# Shaping an antibody against Vitellogenin-1

The surface considered here on Vitellogenin-1 (vit-1) from Caenorhabditis elegans is a patch of β-strands bordered by loops. The strands carry several hydrophobic side chains, with glutamates, an aspartate and lysines among and around them.

Target sequence: SVCKVQKNQIRTFDDVLYNTPLTTCYSLIAKDCSEEPTFAVLSKKTEKNSEEMIIKVIRGEQEIVAQLQNEEIRVKVDGKKILSEDYSAHQIERLGESDIVIELPEGEVRFDGYTIKTQLPSYSRKNQLCGLCGNNDDESTNEFYTSDNTETKDIEEFHRSYLLKNEECE

Starting antibody Fv: VH: EVQLVQSGAEVKKPGSSVKVSCKASGGTFSTYVISWVRQAPGQGLEWMGVIIPIFGKANYAQKFQGRVTITADESTSTAYMELSSLRSEDTAVYYCARGPNYRTYFDYWGQGTLVTVSS VL: NFMLTQPHSVSESPGKTVTISCTRSSGSIASDYVQWYQQRPGSAPTTVIYEDYQRPSGVPDRFSGSIDSSSNSASLTISGLKTEDEADYYCQSYDSSNHYWVFGGGTKLTVL

The two are predicted to dock like this:
């Protein structure tokens, strides 16, 4: 299953398309919400009116932040910039000047500054994914569960529940 | 700018519990680690436990396992530490501290909360 | 678990250099990053060195950290001592095997 985020739209793991204008605050794209969480994928806009994004991946005890700078993807692992020859030591693959793949425990995230593709295997156990990409339960109805696990048909409520507001972003 | 503001001083009796809050402003609360560290009068720093709010899971120092509960509320950007079965030796200043990841260090500290346990 | 041992106190005159040691009891000091915190009386700690050698923004370059694998220790060195440097200093490391933050016992620096 693939969740795609680009151009203020999300296509969920269950193939539901909706508009979500990301902000300069991080939003939760997809997270392992099981009893033993292993990853989280977050994203924000670089600027209020930009389609360019910054991605943050929490993977076990690592934080990976990537963004496009000068037409080249720049990667920081635990706050330190790493060079492309060191990517493989961090389970990151460079596909081109502006395109990378970050391994997840059970999948991957592909990012090029403008598009986030989160690919996970078909999930055969209980729905234990959460975020704007939905729960990956192979149902296209009832896709919108807020961060407190409440079903809603209000897309703005759904989006707000995964927005990580603070005083430094809007 | 990151700021951690803790709840006020408390006086407690032995056998009771205390719950200290730590409200964060600035930065992205959910993706940092929040630890609790205490300091008895005239003594050094002692790590109690940690939480990463986005995962909602806490780990505790063995000494406090079973007596401490650390939680986080992402909607209010607030972490909590509750210490139960208080004893006189639990009299200390309790600090929350924030780091950018699980790994290693704290970049911001709260102002501290004095908890006095006396009969 | 390992312990971090620091001298109880050190003193030195203004303008001079002091070194505070932090010795790890088991396992290699190089296996896990070492941090240093400064705590002035009545105040919360602040970070002066992280990840062995790094200074946070606003910390003067007269503060430096080092690792000595042969003595299994880390050191905080403060050159050009000022009276404002008088404080307690704690080293800290992370036990990655047990997911445990370890603090040294602290060192009182007196500037005379």
């Amino acid at each position: 299953s693939v969740c795609k985020v680009q151009k203020n739209q999300i296509r969920t793991f269950d193939d539901v398309l909706y508009n979500t204008p990301l902000t300069t605050c991080y939003s939760l794209i997809a997270k392992d919400c099981s009893e033993e969480p292993t990853f989280a994928v977050l994203s924000k806009k670089t600027e209020k009116n930009s389609e360019e994004m910054i991605i943050k991946v929490i993977r076990g005890e690592q934080e990976i932040v990537a963004q496009l700078q000068n037409e080249e993807i720049r990667v920081k692992v635990d706050g330190k910039k790493i060079l492309s020859e060191d990517y493989s030591a961090h389970q990151i693959e460079r596909l081109g000047e502006s395109d990378i793949v970050i391994e997840l425990p059970e999948g991957e995230v592909r990012f090029d500054g403008y598009t986030i593709k989160t690919q996970l295997p078909s999930y055969s156990r209980k729905n234990q994914l959460c975020g704007l990409c939905g729960n990956n339960d192979d149902e296209s109805t009832n896709e919108f569960y807020t961060s407190d696990n409440t079903e809603t048909k209000d897309i703005e409520e759904f989006h707000r529940s995964y927005l990580l507001k603070n005083e430094e972003c809007e | 700018e990151v700021q951690l503001v803790q709840s006020g001083a408390e006086v407690k009796k032995p056998g009771s519990s205390v719950k200290v809050s730590c409200k964060a402003s600035g930065g992205t609360f959910s993706t940092y680690v929040i630890s609790w560290v205490r300091q008895a009068p005239g003594q050094g720093l002692e790590w109690m436990g940690v939480i990463i709010p986005i995962f909602g899971k806490a780990n505790y120092a063995q000494k406090f396992q079973g007596r401490v509960t650390i939680t986080a509320d992402e909607s209010t950007s607030t972490a909590y530490m509750e210490l139960s079965s208080l004893r006189s030796e639990d009299t200390a200043v309790y600090y929350c501290a924030r780091g950018p990841n699980y790994r290693t260090y704290f970049d911001y500290w709260g102002q501290g909360t004095l908890v006095t346990v006396s009969s | 678990n390992f312990m971090l041992t620091q001298p109880h106190s050190v003193s030195e005159s203004p303008g001079k250099t002091v070194t505070i040691s932090c010795t790890r009891s088991s396992g290699s000091i190089a296996s896990d990053y070492v941090q240093w915190y400064q705590q002035r009386p009545g105040s919360a700690p602040t970070t002066v060195i992280y990840e062995d050698y790094q200074r946070p923004s606003g910390v003067p370059d007269r503060f430096s950290g080092s690792i000595d694998s042969s003595s299994n220790s880390a050191s905080l060195t403060i050159s050009g001592l000022k009276t404002e440097d008088e404080a307690d200093y704690y080293c800290q490391s992370y036990d990655s095997s047990n997911h445990y933050w370890v603090f040294g016992g602290g060192t009182k620096l007196t500037v005379l």

All structures and outcomes below come from computation, not from measurement. Numbering runs sequentially along each chain, without an antibody scheme. The starting design is the first lead and has no reliable predicted placement on the target.

## Trial 1

Heavy-chain Phe55Lys + Tyr102His replaces aromatic residues in CDR-H2 and CDR-H3, neither with assignable contacts. Computed binding stays equally poor. The antibody still lacks a dependable pose, and both mutations are dropped.

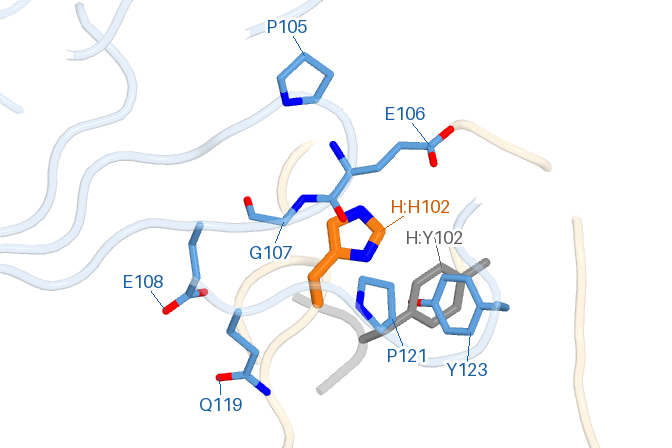
Heavy-chain Tyr102His near target Glu106, Pro121 and Tyr123, with the old binder overlaid on the new pose, the old side chain gray, the new one orange and target residues blue. These views use one predicted model apiece and draw its polar contacts as dashes; the text follows the consensus of the predictions, so the two can differ.

## Trial 2

Heavy-chain Thr28Phe puts an aromatic ring in CDR-H1, where the threonine's partners are unknown. There is little change in computed binding. Placement remains too uncertain to interpret, so the starting design remains the current lead.

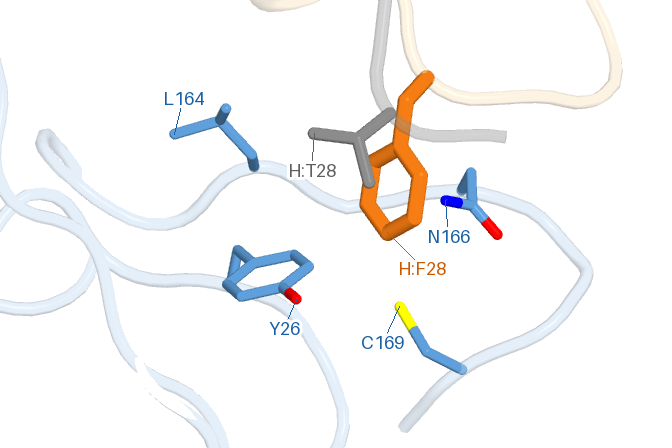
Heavy-chain Thr28Phe with target Tyr26, Leu164 and Asn166.

## Trial 3

Heavy-chain Ile52Tyr + Tyr105Thr adds a ring to CDR-H2 and removes one from CDR-H3, again at positions without known contacts. Computed binding goes up, and this becomes the current lead.

A credible pose emerges, with heavy-chain Tyr52 against target Ile58 and heavy-chain Thr105 making no consistent contact. Covering a hydrophobic side chain may help, as may reducing bulk in CDR-H3, but the two effects cannot be separated.

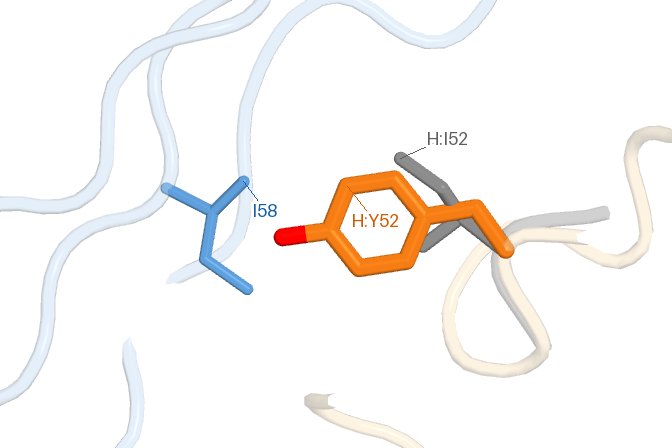
Heavy-chain Ile52Tyr with target Ile58.

## Trial 4

The mutations are heavy-chain Gly26His + Thr28Phe + Ser30Val + Tyr102His. In that chain, Gly26 grazes target Glu167 and Glu168, while Thr28 rests against target Tyr26 and Leu164 and hydrogen-bonds to Asn166. Heavy-chain Ser30 brushes target Leu164, and heavy-chain Tyr102 lies against target Glu61.

Computed binding goes down sharply, and the set is discarded. With no trustworthy pose left, the loss cannot be traced to any one mutation.

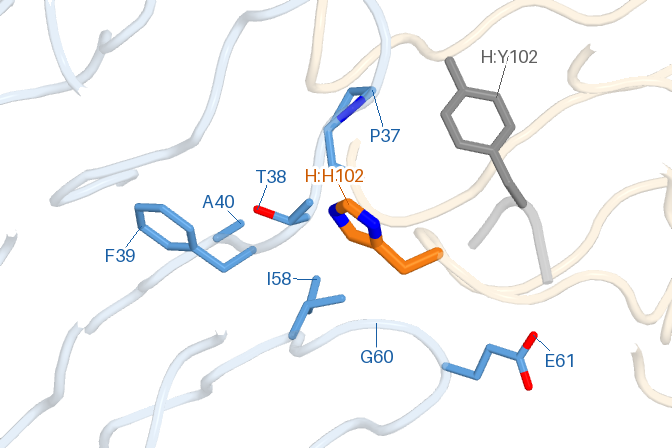
Heavy-chain Tyr102His near target Phe39, Ile58 and Glu61, with the old binder overlaid on the new pose.

## Trial 5

Heavy-chain Gly26Asn + Tyr52Val accompanies light-chain Glu51Leu + His99Thr. Beforehand, the glycine skims target Glu167 and Glu168, the tyrosine covers target Ile58, the glutamate just reaches target Asp78, and the histidine hydrogen-bonds to target Glu61.

The result is a large drop in computed binding, so the current lead stands. Placement becomes uncertain, perhaps because packing and polar contacts are disturbed together.

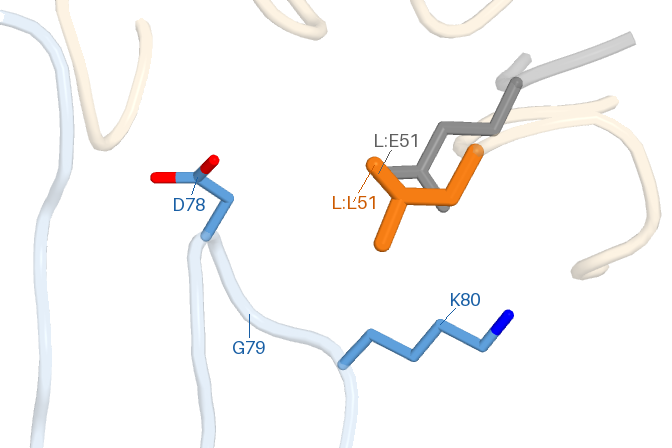
Light-chain Glu51Leu with target Asp78, Gly79 and Lys80.

## Trial 6

Heavy-chain Tyr52Arg + Gly99Ser + Pro100Arg + Thr105Ala alters CDR-H2 and CDR-H3. The tyrosine sits on target Ile58 and the proline lightly touches target Glu63, while the other two have no persistent partner. Computed binding rises, and all four mutations enter the current lead.

Heavy-chain Arg52 keeps the Ile58 contact. Heavy-chain Arg100 forms a salt bridge with target Glu63 and also meets target Asp78. Elsewhere, heavy-chain Thr31 and Ile54 gain packing against target Leu42, although CDR-H1 loses hydrogen bonds to target Asn166 and Glu168. Charge pairing is a tempting explanation, but this trial isolates no mutation.

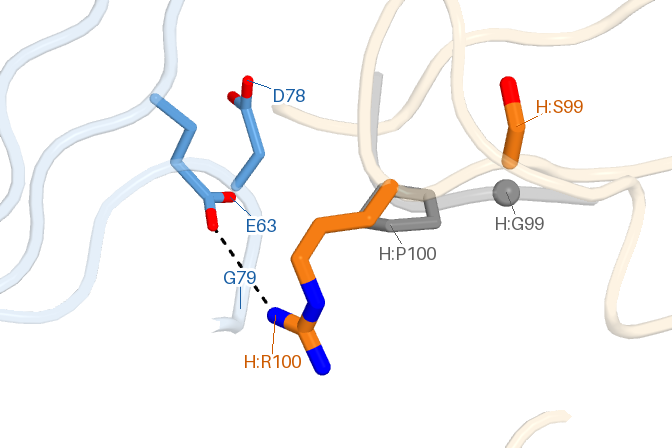
Heavy-chain Pro100Arg + Gly99Ser with target Glu63, Asp78 and Gly79.

## Trial 7

Heavy-chain Gly26His adds a side chain where the backbone hydrogen-bonds to target Glu167. Computed binding holds about level, and the mutation is not kept.

The histidine hydrogen-bonds to target Glu167 and lies against it and Glu168, but heavy-chain Thr28 loses contact with target Tyr26. Gains and losses may cancel.

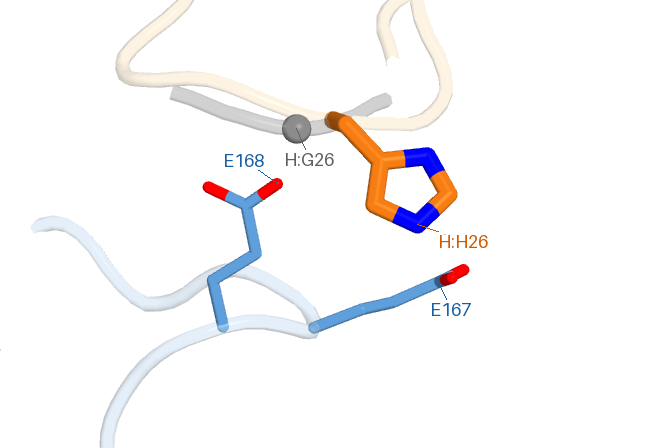
Heavy-chain Gly26His with target Glu167 and Glu168.

## Trial 8

Light-chain His99Tyr changes a CDR-L3 residue that hydrogen-bonds to target Glu61. This sends computed binding down, so histidine stays.

The tyrosine only grazes Glu61, and heavy-chain Tyr102 also loses its contact with that glutamate. The smaller histidine probably positions its hydrogen-bond donor better for the carboxylate.

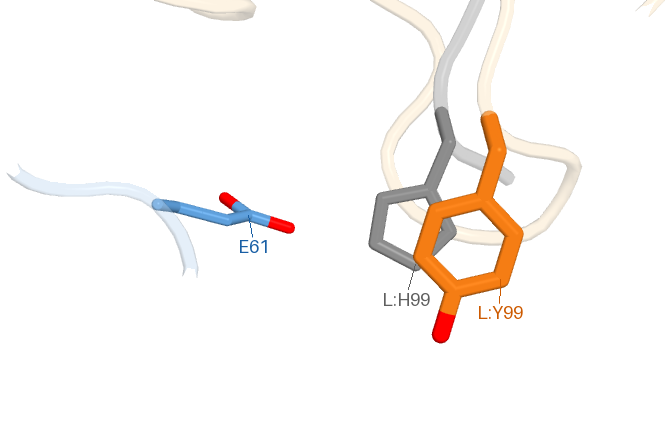
Light-chain His99Tyr with target Glu61.

## Trial 9

Heavy-chain Arg100Pro restores the original proline, replacing an arginine that touches target Asp78 and forms a salt bridge with target Glu63. Computed binding goes up, making this the current lead.

The proline scarcely reaches Glu63, and heavy-chain Asn101 loses hydrogen bonds, while light-chain Tyr33 gains one to target Lys80. These contacts do not readily explain the gain. Proline may stiffen the loop, or the salt bridge may not repay the cost of stripping water from its charges. The benefit in trial 6 evidently lies among its other mutations.

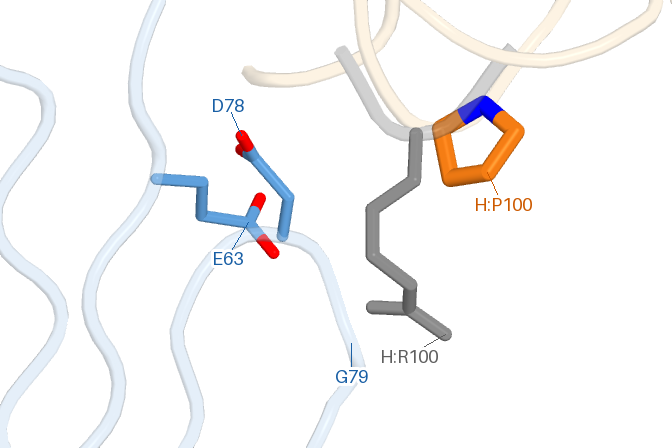
Heavy-chain Arg100Pro with target Glu63, Asp78 and Gly79.

## Trial 10

Heavy-chain Gly27Lys replaces a glycine whose backbone hydrogen-bonds to target Asn166. Computed binding hardly moves, and glycine is retained.

The lysine leans on target Leu164 and makes a backbone-to-backbone hydrogen bond with target Lys165. Heavy-chain Ser30 meanwhile loses its packing against Leu164, suggesting that contacts are merely traded.

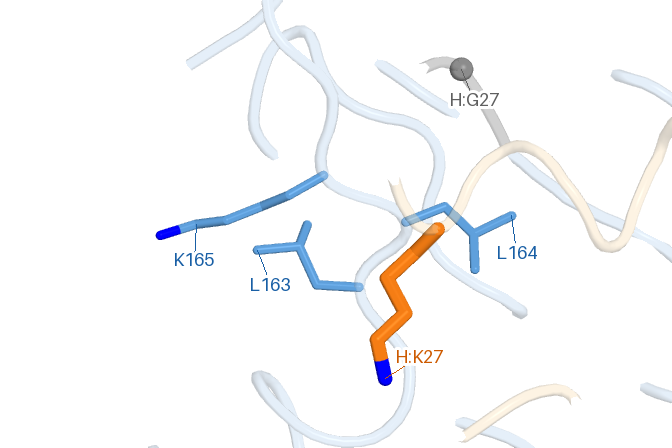
Heavy-chain Gly27Lys near target Leu163, Leu164 and Lys165, with the old binder overlaid on the new pose.

## Trial 11

Heavy-chain Thr31Tyr + Ile54Gln + Phe55Thr changes residues facing the strands. The threonine touches target Leu42, Lys56 and Ile58, hydrogen-bonding to Lys56. The isoleucine meets target Leu42, and its backbone bonds to target Lys31. The phenylalanine nestles against target Pro37, Phe39 and Ile58.

Computed binding goes down steeply, and none is carried forward. No reliable pose survives. Polar replacements plausibly suit this greasy patch poorly, though the bulky tyrosine could also be responsible.

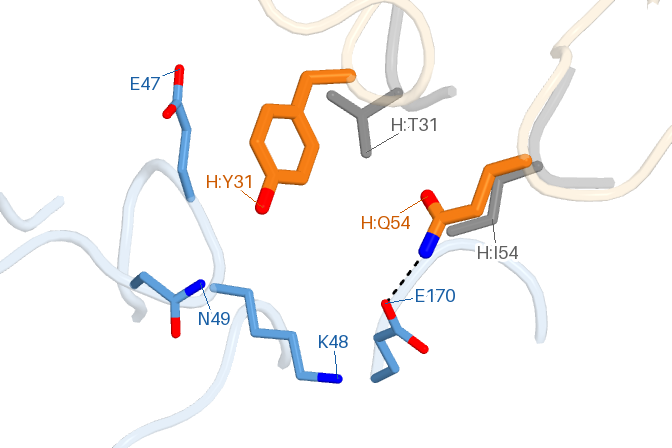
Heavy-chain Thr31Tyr + Ile54Gln near target Glu47, Lys48 and Asn49, with the old binder overlaid on the new pose.

## Trial 12

Heavy-chain Thr28Tyr + light-chain Gln54Glu replaces a threonine resting on target Leu164 and a glutamine without a regular target partner. Computed binding goes up by a large margin, and both join the current lead.

Heavy-chain Tyr28 spreads across target Tyr26, Leu164 and Asn166 and hydrogen-bonds to the Tyr26 backbone. Light-chain Glu54 makes no lasting contact. The tyrosine is thus the likelier contributor, though it is not tested alone. Phenylalanine here brings no gain in trials 2 and 4, which could reflect its missing hydroxyl or the different surrounding sequences.

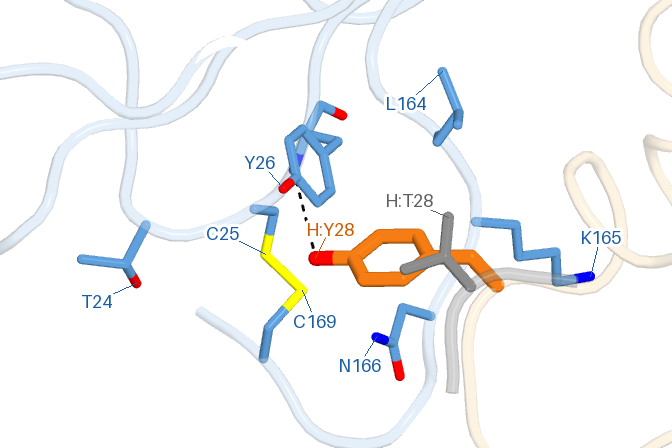
Heavy-chain Thr28Tyr with target Tyr26, Leu164 and Asn166.

## Trial 13

Heavy-chain Thr31Lys + Tyr102Lys introduces positive charges at positions touching target Ile58 and Glu61, respectively. A steep fall in computed binding follows, leaving the current lead unchanged.

The antibody can no longer be placed reliably. A charge beside hydrophobic Ile58 may be costly, as may losing the tyrosine ring.

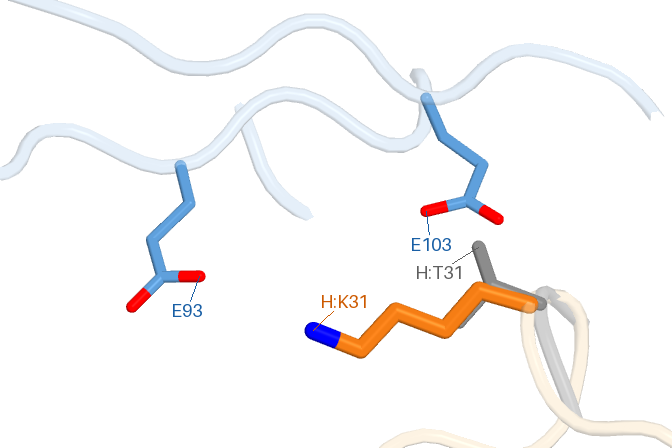
Heavy-chain Thr31Lys near target Glu93 and Glu103, with the old binder overlaid on the new pose.

## Trial 14

Heavy-chain Arg52Ser shortens a side chain lying against target Ile58. Computed binding is essentially unchanged, and arginine stays.

The serine has no stable target contact, while neighbouring contacts shift: heavy-chain Ile54 loses packing, and heavy-chain Phe55 reaches target Lys31. A long side chain at heavy-chain position 52 appears dispensable in this background.

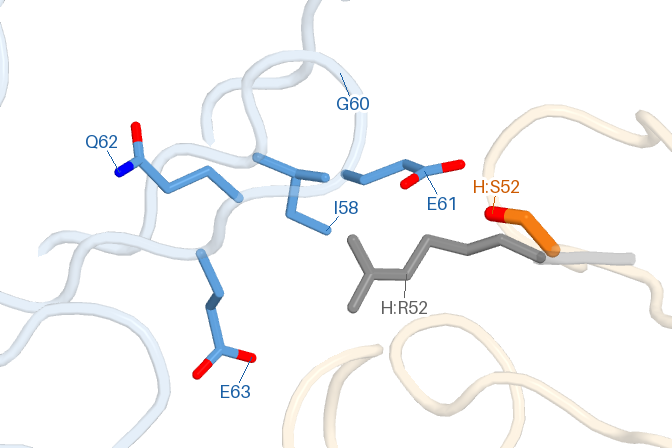
Heavy-chain Arg52Ser with target Ile58, Glu61 and Glu63.

## The final design

The best design comes from trial 12, with computed binding far above the start and a confidently predicted interface. It carries heavy-chain Thr28Tyr + Ile52Arg + Gly99Ser + Tyr105Ala and light-chain Gln54Glu.

Final sequence: VH: EVQLVQSGAEVKKPGSSVKVSCKASGGYFSTYVISWVRQAPGQGLEWMGVIRPIFGKANYAQKFQGRVTITADESTSTAYMELSSLRSEDTAVYYCARSPNYRTAFDYWGQGTLVTVSS VL: NFMLTQPHSVSESPGKTVTISCTRSSGSIASDYVQWYQQRPGSAPTTVIYEDYERPSGVPDRFSGSIDSSSNSASLTISGLKTEDEADYYCQSYDSSNHYWVFGGGTKLTVL

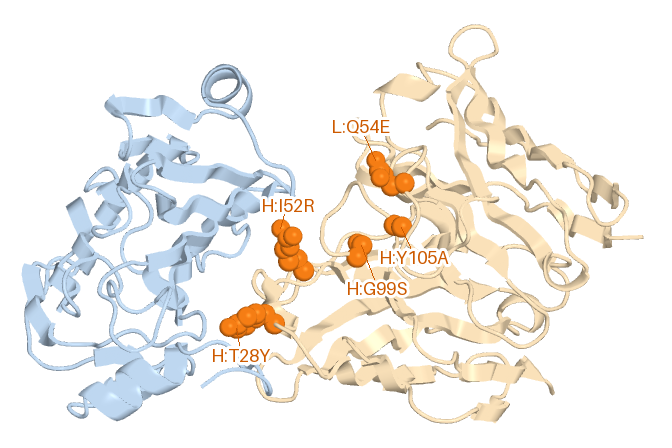
The final complex, with the target pale blue, the binder pale orange and side chains that differ from the start as orange spheres.

## What this target wants

The predictions favor a hydrophobic centre, with heavy-chain Ile54 and Phe55 covering target Pro37, Phe39, Ala40, Leu42 and Ile58, and small, uncharged heavy-chain Thr31 alongside. At heavy-chain position 28, the favored design has tyrosine, combining a ring against target Tyr26 and Leu164 with a hydrogen bond.

Polar partners line the modelled rim. Light-chain His99 and Tyr94 hydrogen-bond to target Glu61, against which heavy-chain Tyr102 rests. Salt bridges join heavy-chain Lys57 to target Glu36 and light-chain Glu51 to target Lys80.

The predictions prefer proline to arginine at heavy-chain position 100, and histidine to tyrosine at light-chain position 99. They disfavor combinations that make the centre polar or put bulk or charge at heavy-chain position 31. Extra contacts from heavy-chain positions 26 and 27 bring no clear computed benefit.